User: A loop tryptophan stands out at this site on the target, a dinitrogenase iron-molybdenum cofactor biosynthesis domain-containing protein from a Micrarchaeota archaeon.

Target: MIEEYSFGRIVISGKEYSNDVILIGGKVYPEWWRRKGHFLSREDLGPILKAQIRTLIIGKGYNSVMRIGEDVREYCREKGIELIELGSREAVEKVNELMWGKRHATKDDADSAKPAKGIAAGIHLTC

Starting nanobody: QVQLVESGGGVVQAGGSLRLSCAASGSLEDVYQVAWYRQAPGNVRRLVAAIAVEIDKANYEDSVRGRFTISRDNAENTVSLQMNSLKPEDTAIYYCNVMRAGDGGGPYESSWGQGTQVTVSS

Computed backbone of the complex, before any changes:
Amino acid sequence: MIEEYSFGRIVISGKEYSNDVILIGGKVYPEWWRRKGHFLSREDLGPILKAQIRTLIIGKGYNSVMRIGEDVREYCREKGIELIELGSREAVEKVNELMWGKRHATKDDADSAKPAKGIAAGIHLTC
Amino acid sequence: QVQLVESGGGVVQAGGSLRLSCAASGSLEDVYQVAWYRQAPGNVRRLVAAIAVEIDKANYEDSVRGRFTISRDNAENTVSLQMNSLKPEDTAIYYCNVMRAGDGGGPYESSWGQGTQVTVSS
Repeated sequence: MIEEYSFGRIVISGKEYSNDVILIGGKVYPEWWRRKGHFLSREDLGPILKAQIRTLIIGKGYNSVMRIGEDVREYCREKGIELIELGSREAVEKVNELMWGKRHATKDDADSAKPAKGIAAGIHLTC
Repeated sequence: QVQLVESGGGVVQAGGSLRLSCAASGSLEDVYQVAWYRQAPGNVRRLVAAIAVEIDKANYEDSVRGRFTISRDNAENTVSLQMNSLKPEDTAIYYCNVMRAGDGGGPYESSWGQGTQVTVSS
């Protein structure tokens, strides 16, 4: 679960990260970068391209300056993936809602902390 | 492709000030972010301040907000960090960083300087 987010800093499941991250089903892939910086292309999705997901959340940065390439939008369309793009503060809140909050609806306390399947996110921590 | 050289580090008493400078060997025209990071002993490198070039907006991590100011000078190809009201917790190696479009080595490793030591004594 994402516990904190501030400019250039995110805390996920008790661990602090200072660079951009990808989350797939609660697994953190740290040190996420894009070849064109504030522009997200399909190749920058990395491990997301190999995952079976239904929803992709993109945090566009603290100032929402990151742009999302048409190739990413087309990839999501082709795969039937819902693309949700937000400023990174709102994206963190959405990730917690979709990946972690729906898990609390189960009756099993042991499973309430398990992330929902089919959700991935890419969070840009700085501008 | 851009080579970066940091300077201005040193030893200073708590409450004092330092100004760090970062000279770039090439043009900063294609850069979309300029930043300062720091690494304290035994810790990972962490973002201190950055400028989003597209909108000319500076942002700071919480612990330095109001004390540090990042700036850039395109004519001189420099990035600076004014550090005021320094605390012992600010002791670290400070690294300049730039991010460029098309940089094949990734911004973390290909566009860093060697760092400059800042030591704040109490």

How should I read swaps in this binder?

Model: Every structure and binding effect here comes from computation, not measurement. Each design is compared with the parent, the best so far. Numbering is sequential along each chain, with no antibody scheme.

User: Assess whether glutamate in place of Ala50 and phenylalanine in place of Ile55 in CDR2, plus isoleucine in place of Gly104 in CDR3, damage binding.

Model: They do; predicted binding suffers. Neither this design nor the starting one docks reliably, so contacts cannot say why.

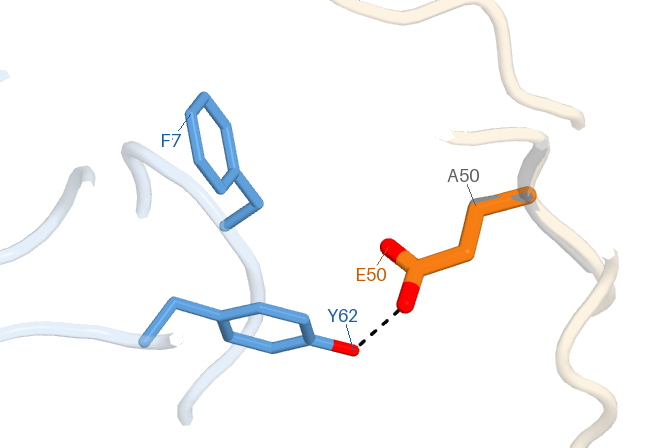
Glutamate (new, orange) in place of Ala50 (old, gray), with target Phe7 and Tyr62 (blue) and the old binder overlaid on the new pose. Only one of the repeated predictions is pictured each time, with dashes for its possible hydrogen bonds; only those that persist from model to model count as bonds in the text.

User: Is threonine in place of Gly102, in CDR3, favorable or unfavorable?

Model: Unfavorable, as modelled, with no dependable pose to explain it.

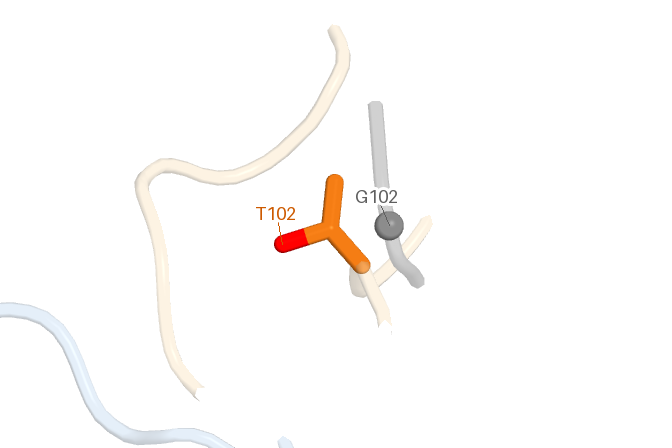
Threonine in place of Gly102, overlaid, with no target residue near enough to draw.

User: With lysine in place of Gly106, in CDR3, how well does it bind?

Model: Probably less well, by prediction. Its placement remains uncertain.

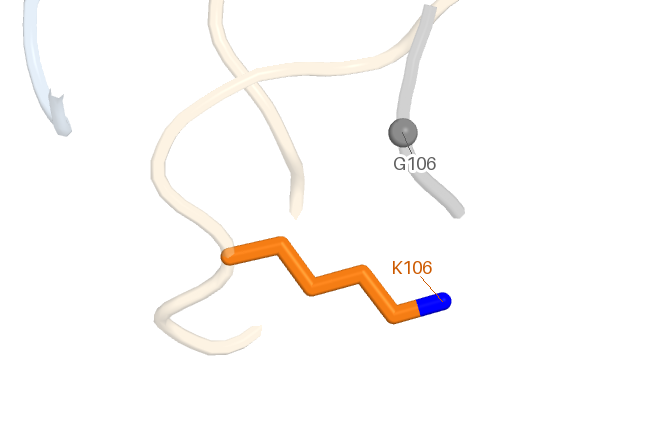
Lysine in place of Gly106, overlaid, with no target residue in drawing range.

User: Say whether isoleucine in place of both Ala50 and Lys57, in CDR2, hurts or helps.

Model: It hurts computed binding, with no settled pose to implicate either swap.

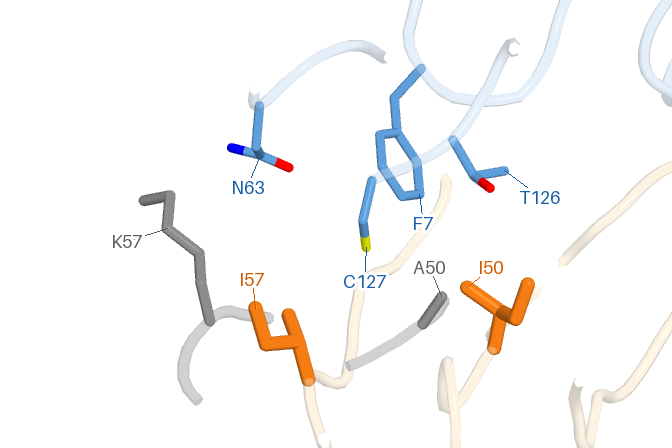
Isoleucine in place of Ala50 and Lys57, with target Phe7, Asn63, Thr126 and Cys127.

User: Do lysine in place of Ile55 and, in CDR3, asparagine in place of Asp103 and alanine in place of Pro107 damage binding?

Model: Together they are predicted to. The interface is still too uncertain to interpret.

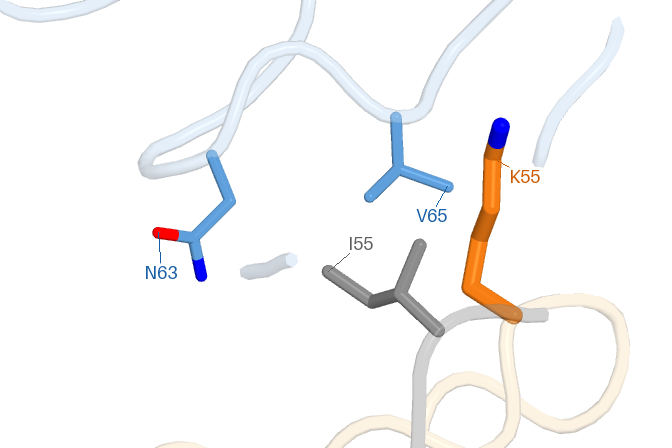
Lysine in place of Ile55, with target Asn63 and Val65.

User: State whether valine in place of Pro107 is favorable or unfavorable.

Model: Unfavorable in the prediction, again without trustworthy contacts. The starting nanobody remains the parent.

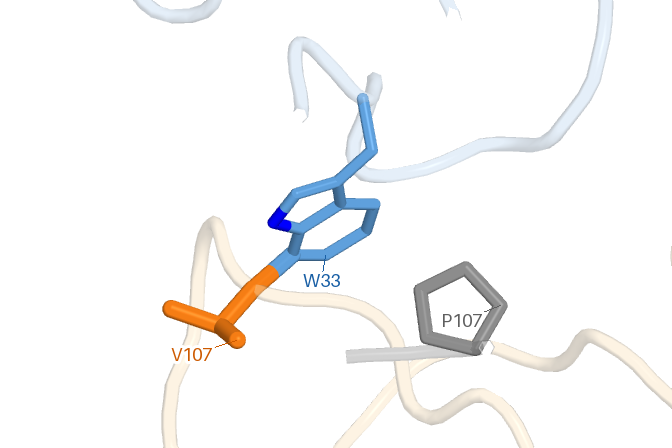
Valine in place of Pro107, overlaid, with target Trp33.

User: How well does it bind with proline in place of Glu109, in CDR3?

Model: Better, as modelled, and this becomes the parent. A credible pose appears, although Pro109 makes no consistent target contact. Proline restricts the backbone, so it may steady the loop; removing a charge could also matter.

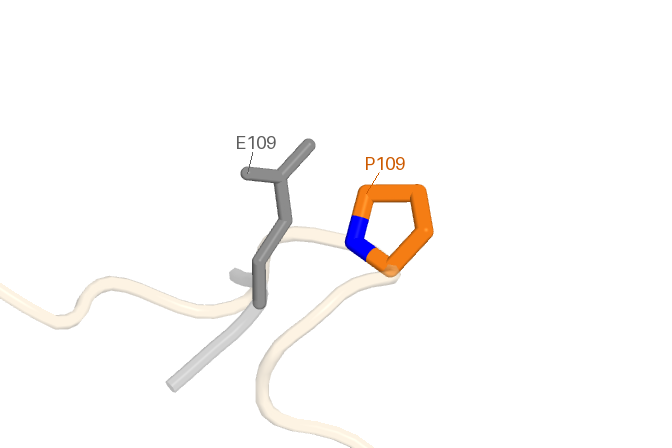
Proline in place of Glu109, overlaid, with no target residue close enough to show.

User: Does serine in place of Ile55 hurt or help?

Model: It hurts predicted binding and is dropped. Ile55 rests against target Asn63 and Val65, whereas serine leaves the pose uncertain. A small polar group probably covers that valine poorly.

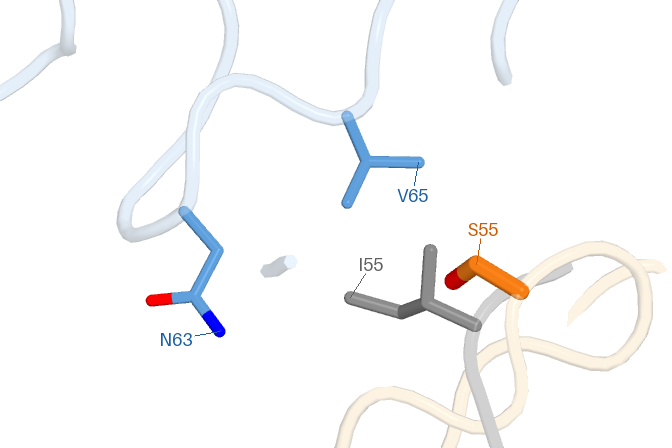
Serine in place of Ile55, with target Asn63 and Val65.

User: Assess whether glutamate in place of Gln33, in CDR1, and isoleucine in place of Lys57 damage binding.

Model: They don't; computed binding is about level, so the parent stays. Glu33 keeps the hydrogen bond to target Thr126 and adds contact with Cys127. However, Ile57 only grazes target Asn63, where lysine packed, and binder Glu54 leaves target Val65. Gains and losses may cancel.

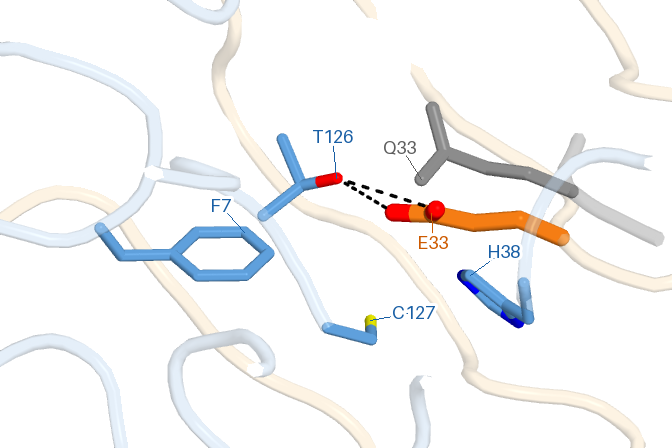
Glutamate in place of Gln33, with target Phe7, His38, Thr126 and Cys127.

User: Is leucine in place of Ala101, in CDR3, favorable or unfavorable?

Model: Unfavorable by prediction, so alanine stays. Ala101 sits against target Lys36, and leucine unsettles the docking. A bulky hydrocarbon may fit poorly beside this basic loop.

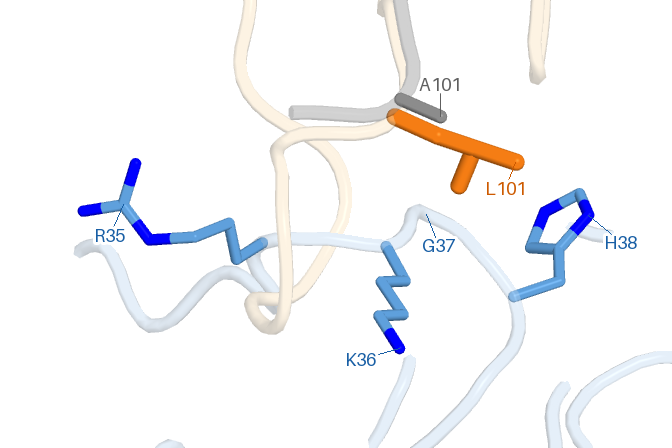
Leucine in place of Ala101, laid onto the parent's pose, with target Arg35 through His38.

User: With glycine in place of Tyr32, in CDR1, and aspartate in place of Ala101, how well does it bind?

Model: It is expected to bind better, and both carry forward. Tyr32 lay against target Gly37 and His38; glycine only brushes His38, while binder Met99 now meets both. Binder Gln33 gains target Cys127, and binder Lys57 loses target Asn63. Asp101 keeps the contact with target Lys36 and plausibly complements its charge, though neither swap is tested alone.

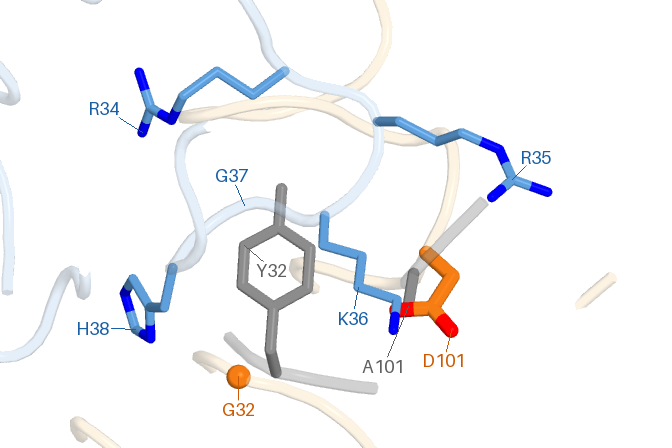
Glycine in place of Tyr32 and aspartate in place of Ala101, with target Arg34 through His38.

User: Say whether tyrosine in place of Gly32, with lysine in place of Met99 and glutamine in place of Ser110 in CDR3, hurts or helps.

Model: The set helps modelled binding and forms the new parent. Tyr32 regains target Gly37 and His38, which position 99 gives up; neither Lys99 nor Gln110 holds a stable contact. Binder Asp101 now hydrogen-bonds to the target's Gly37 backbone, and binder Lys57 returns to target Asn63, though binder Leu47 leaves target Thr126. No single swap can take the credit.

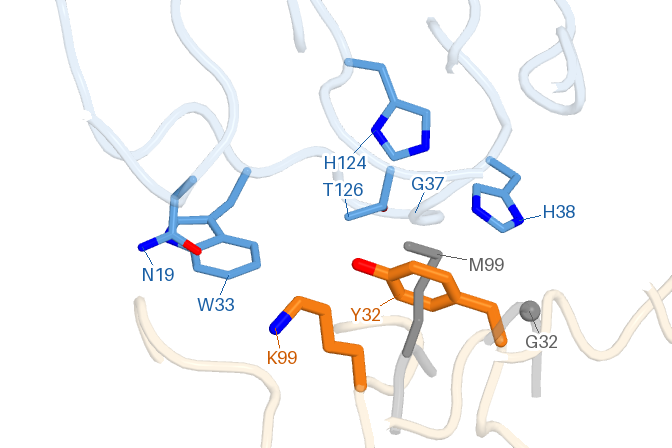
Lysine in place of Met99 and tyrosine in place of Gly32, with target Asn19, Trp33, Gly37 and His38.

User: On this parent, does threonine in place of Gly102 damage binding?

Model: It doesn't; predicted binding improves, and threonine is kept. Its backbone hydrogen bond to target Arg35 persists, while binder Asp103 adds backbone pairing and packing with that arginine. Binder Lys99 gains a hydrogen bond to target Asn19. Threonine favors extended backbones, which may help only once the loop is positioned, explaining its earlier setback.

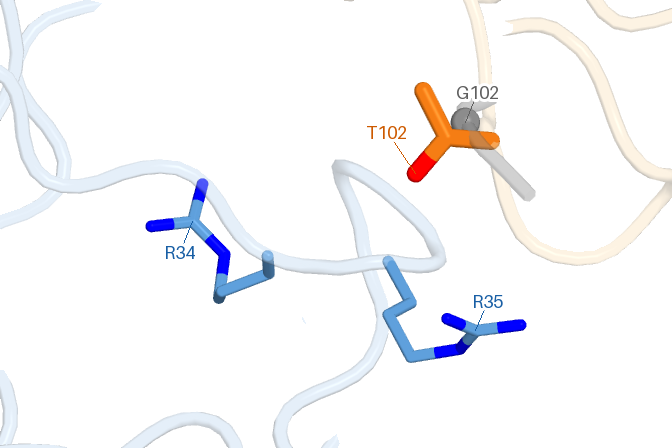
Threonine in place of Gly102, with target Arg34 and Arg35.

User: State whether tyrosine in place of Ile55 is favorable or unfavorable.

Model: Favorable as computed, and it joins the parent. Like isoleucine, tyrosine leans on target Val65, which binder Ala52 now also reaches, while binder Glu54 loses target His38 and Val65. The ring may cover the valine better. Phenylalanine here fared worse, but alongside other swaps in a binder with no clear pose.

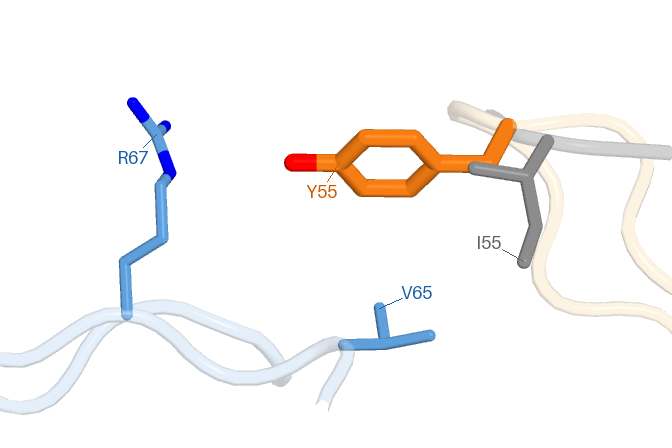
Tyrosine in place of Ile55, with target Val65 and Arg67.

User: How well does it bind with proline in place of Asp101?

Model: Far less well, by prediction, so aspartate stays. Its contact with target Lys36 and hydrogen bond to Gly37 vanish, and proline scarcely reaches target Arg35. The pose shifts, rearranging contacts in CDR1 and CDR2. Proline lacks both the charge and a backbone NH, and may bend the loop away.

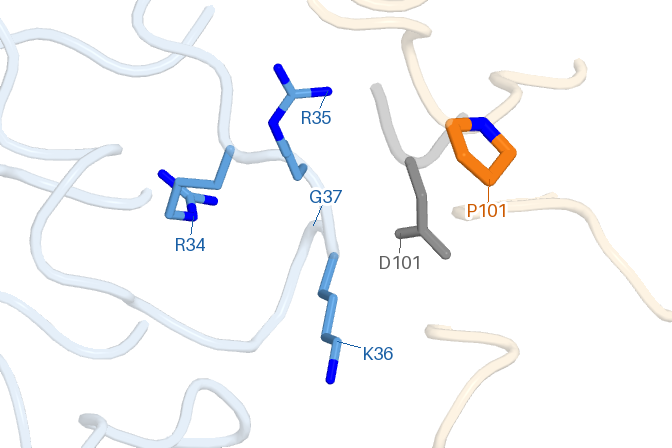
Proline in place of Asp101, with target Arg34 through Gly37.

User: Do proline in place of Gln33 and, in CDR2, glutamate in place of Asn59 hurt or help?

Model: They hurt modelled binding badly, and neither is kept. In the parent, Gln33 hydrogen-bonds to target Thr126, and Asn59 to target Asn63 while nestling against Phe7 and Tyr62. The new design has no reliable pose; losing either amide could be responsible.

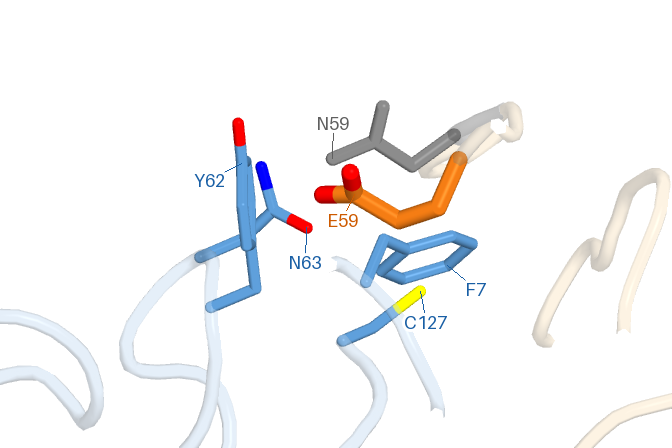
Glutamate in place of Asn59, laid onto the parent's pose, with target Phe7, Tyr62, Asn63 and Cys127.

User: Assess whether isoleucine in place of Asn59 damages binding.

Model: It does; predicted binding suffers greatly, and the parent stands. Isoleucine still touches target Phe7, Tyr62 and Asn63 and adds Cys127, but loses the hydrogen bond to Asn63. Despite some gains elsewhere, binder Gln33, Ala50 and Lys99 also lose contacts. Extra packing apparently cannot replace the amide's polar anchor.

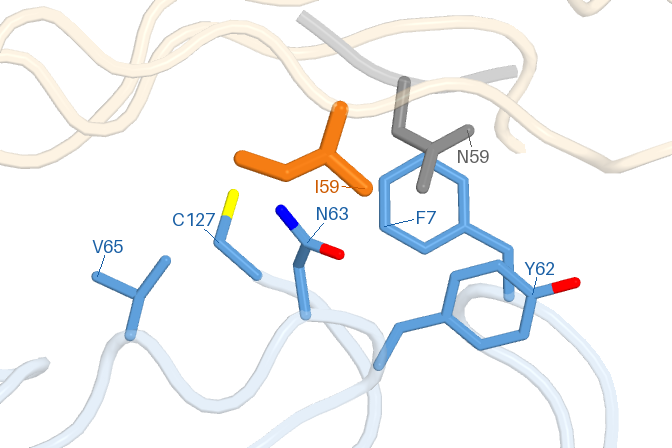
Isoleucine in place of Asn59, with target Phe7, Tyr62, Asn63 and Cys127.

User: Which design is best overall?

Model: The current parent, predicted to bind far better than the start. It carries Tyr55, Lys99, Asp101, Thr102, Pro109 and Gln110.

Sequence: QVQLVESGGGVVQAGGSLRLSCAASGSLEDVYQVAWYRQAPGNVRRLVAAIAVEYDKANYEDSVRGRFTISRDNAENTVSLQMNSLKPEDTAIYYCNVKRDTDGGGPYPQSWGQGTQVTVSS

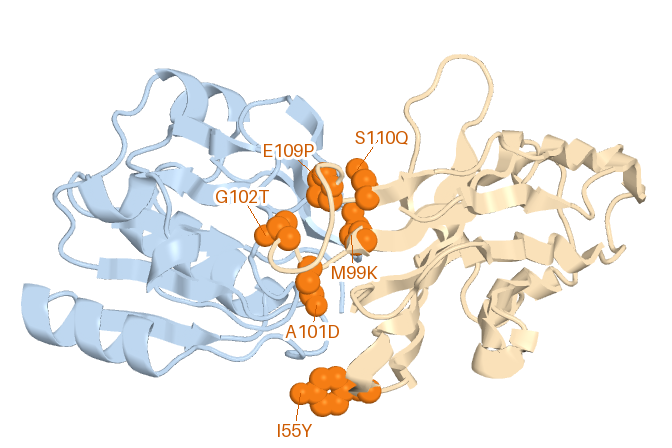
The whole complex, target pale blue and binder pale orange, with side chains changed from the start as orange spheres.

User: What does this target want from a binder?

Model: The predictions favor a CDR3 that follows the target's basic loop. Binder Thr102 and Asp103 pair backbones with the target's Arg34 and Arg35 stretch, while acidic Asp101 and Asp103 meet target Lys36, the latter through a salt bridge. In this complex, binder Lys99, Pro109 and Gln110 all touch target Trp33.

Elsewhere they favor an amide at binder position 59 for target Asn63, a hydrogen-bonding side chain at 33 for target Thr126, and tyrosines at 55 over target Val65 and, less certainly, at 32 beside target His38. Binder Leu47 and Ala50 offer nonpolar surface to target Phe7, and framework Arg46 forms a salt bridge with target Glu16.

They disfavor serine at binder position 55, leucine or proline at 101, isoleucine at 59, and proline at 33 combined with glutamate at 59.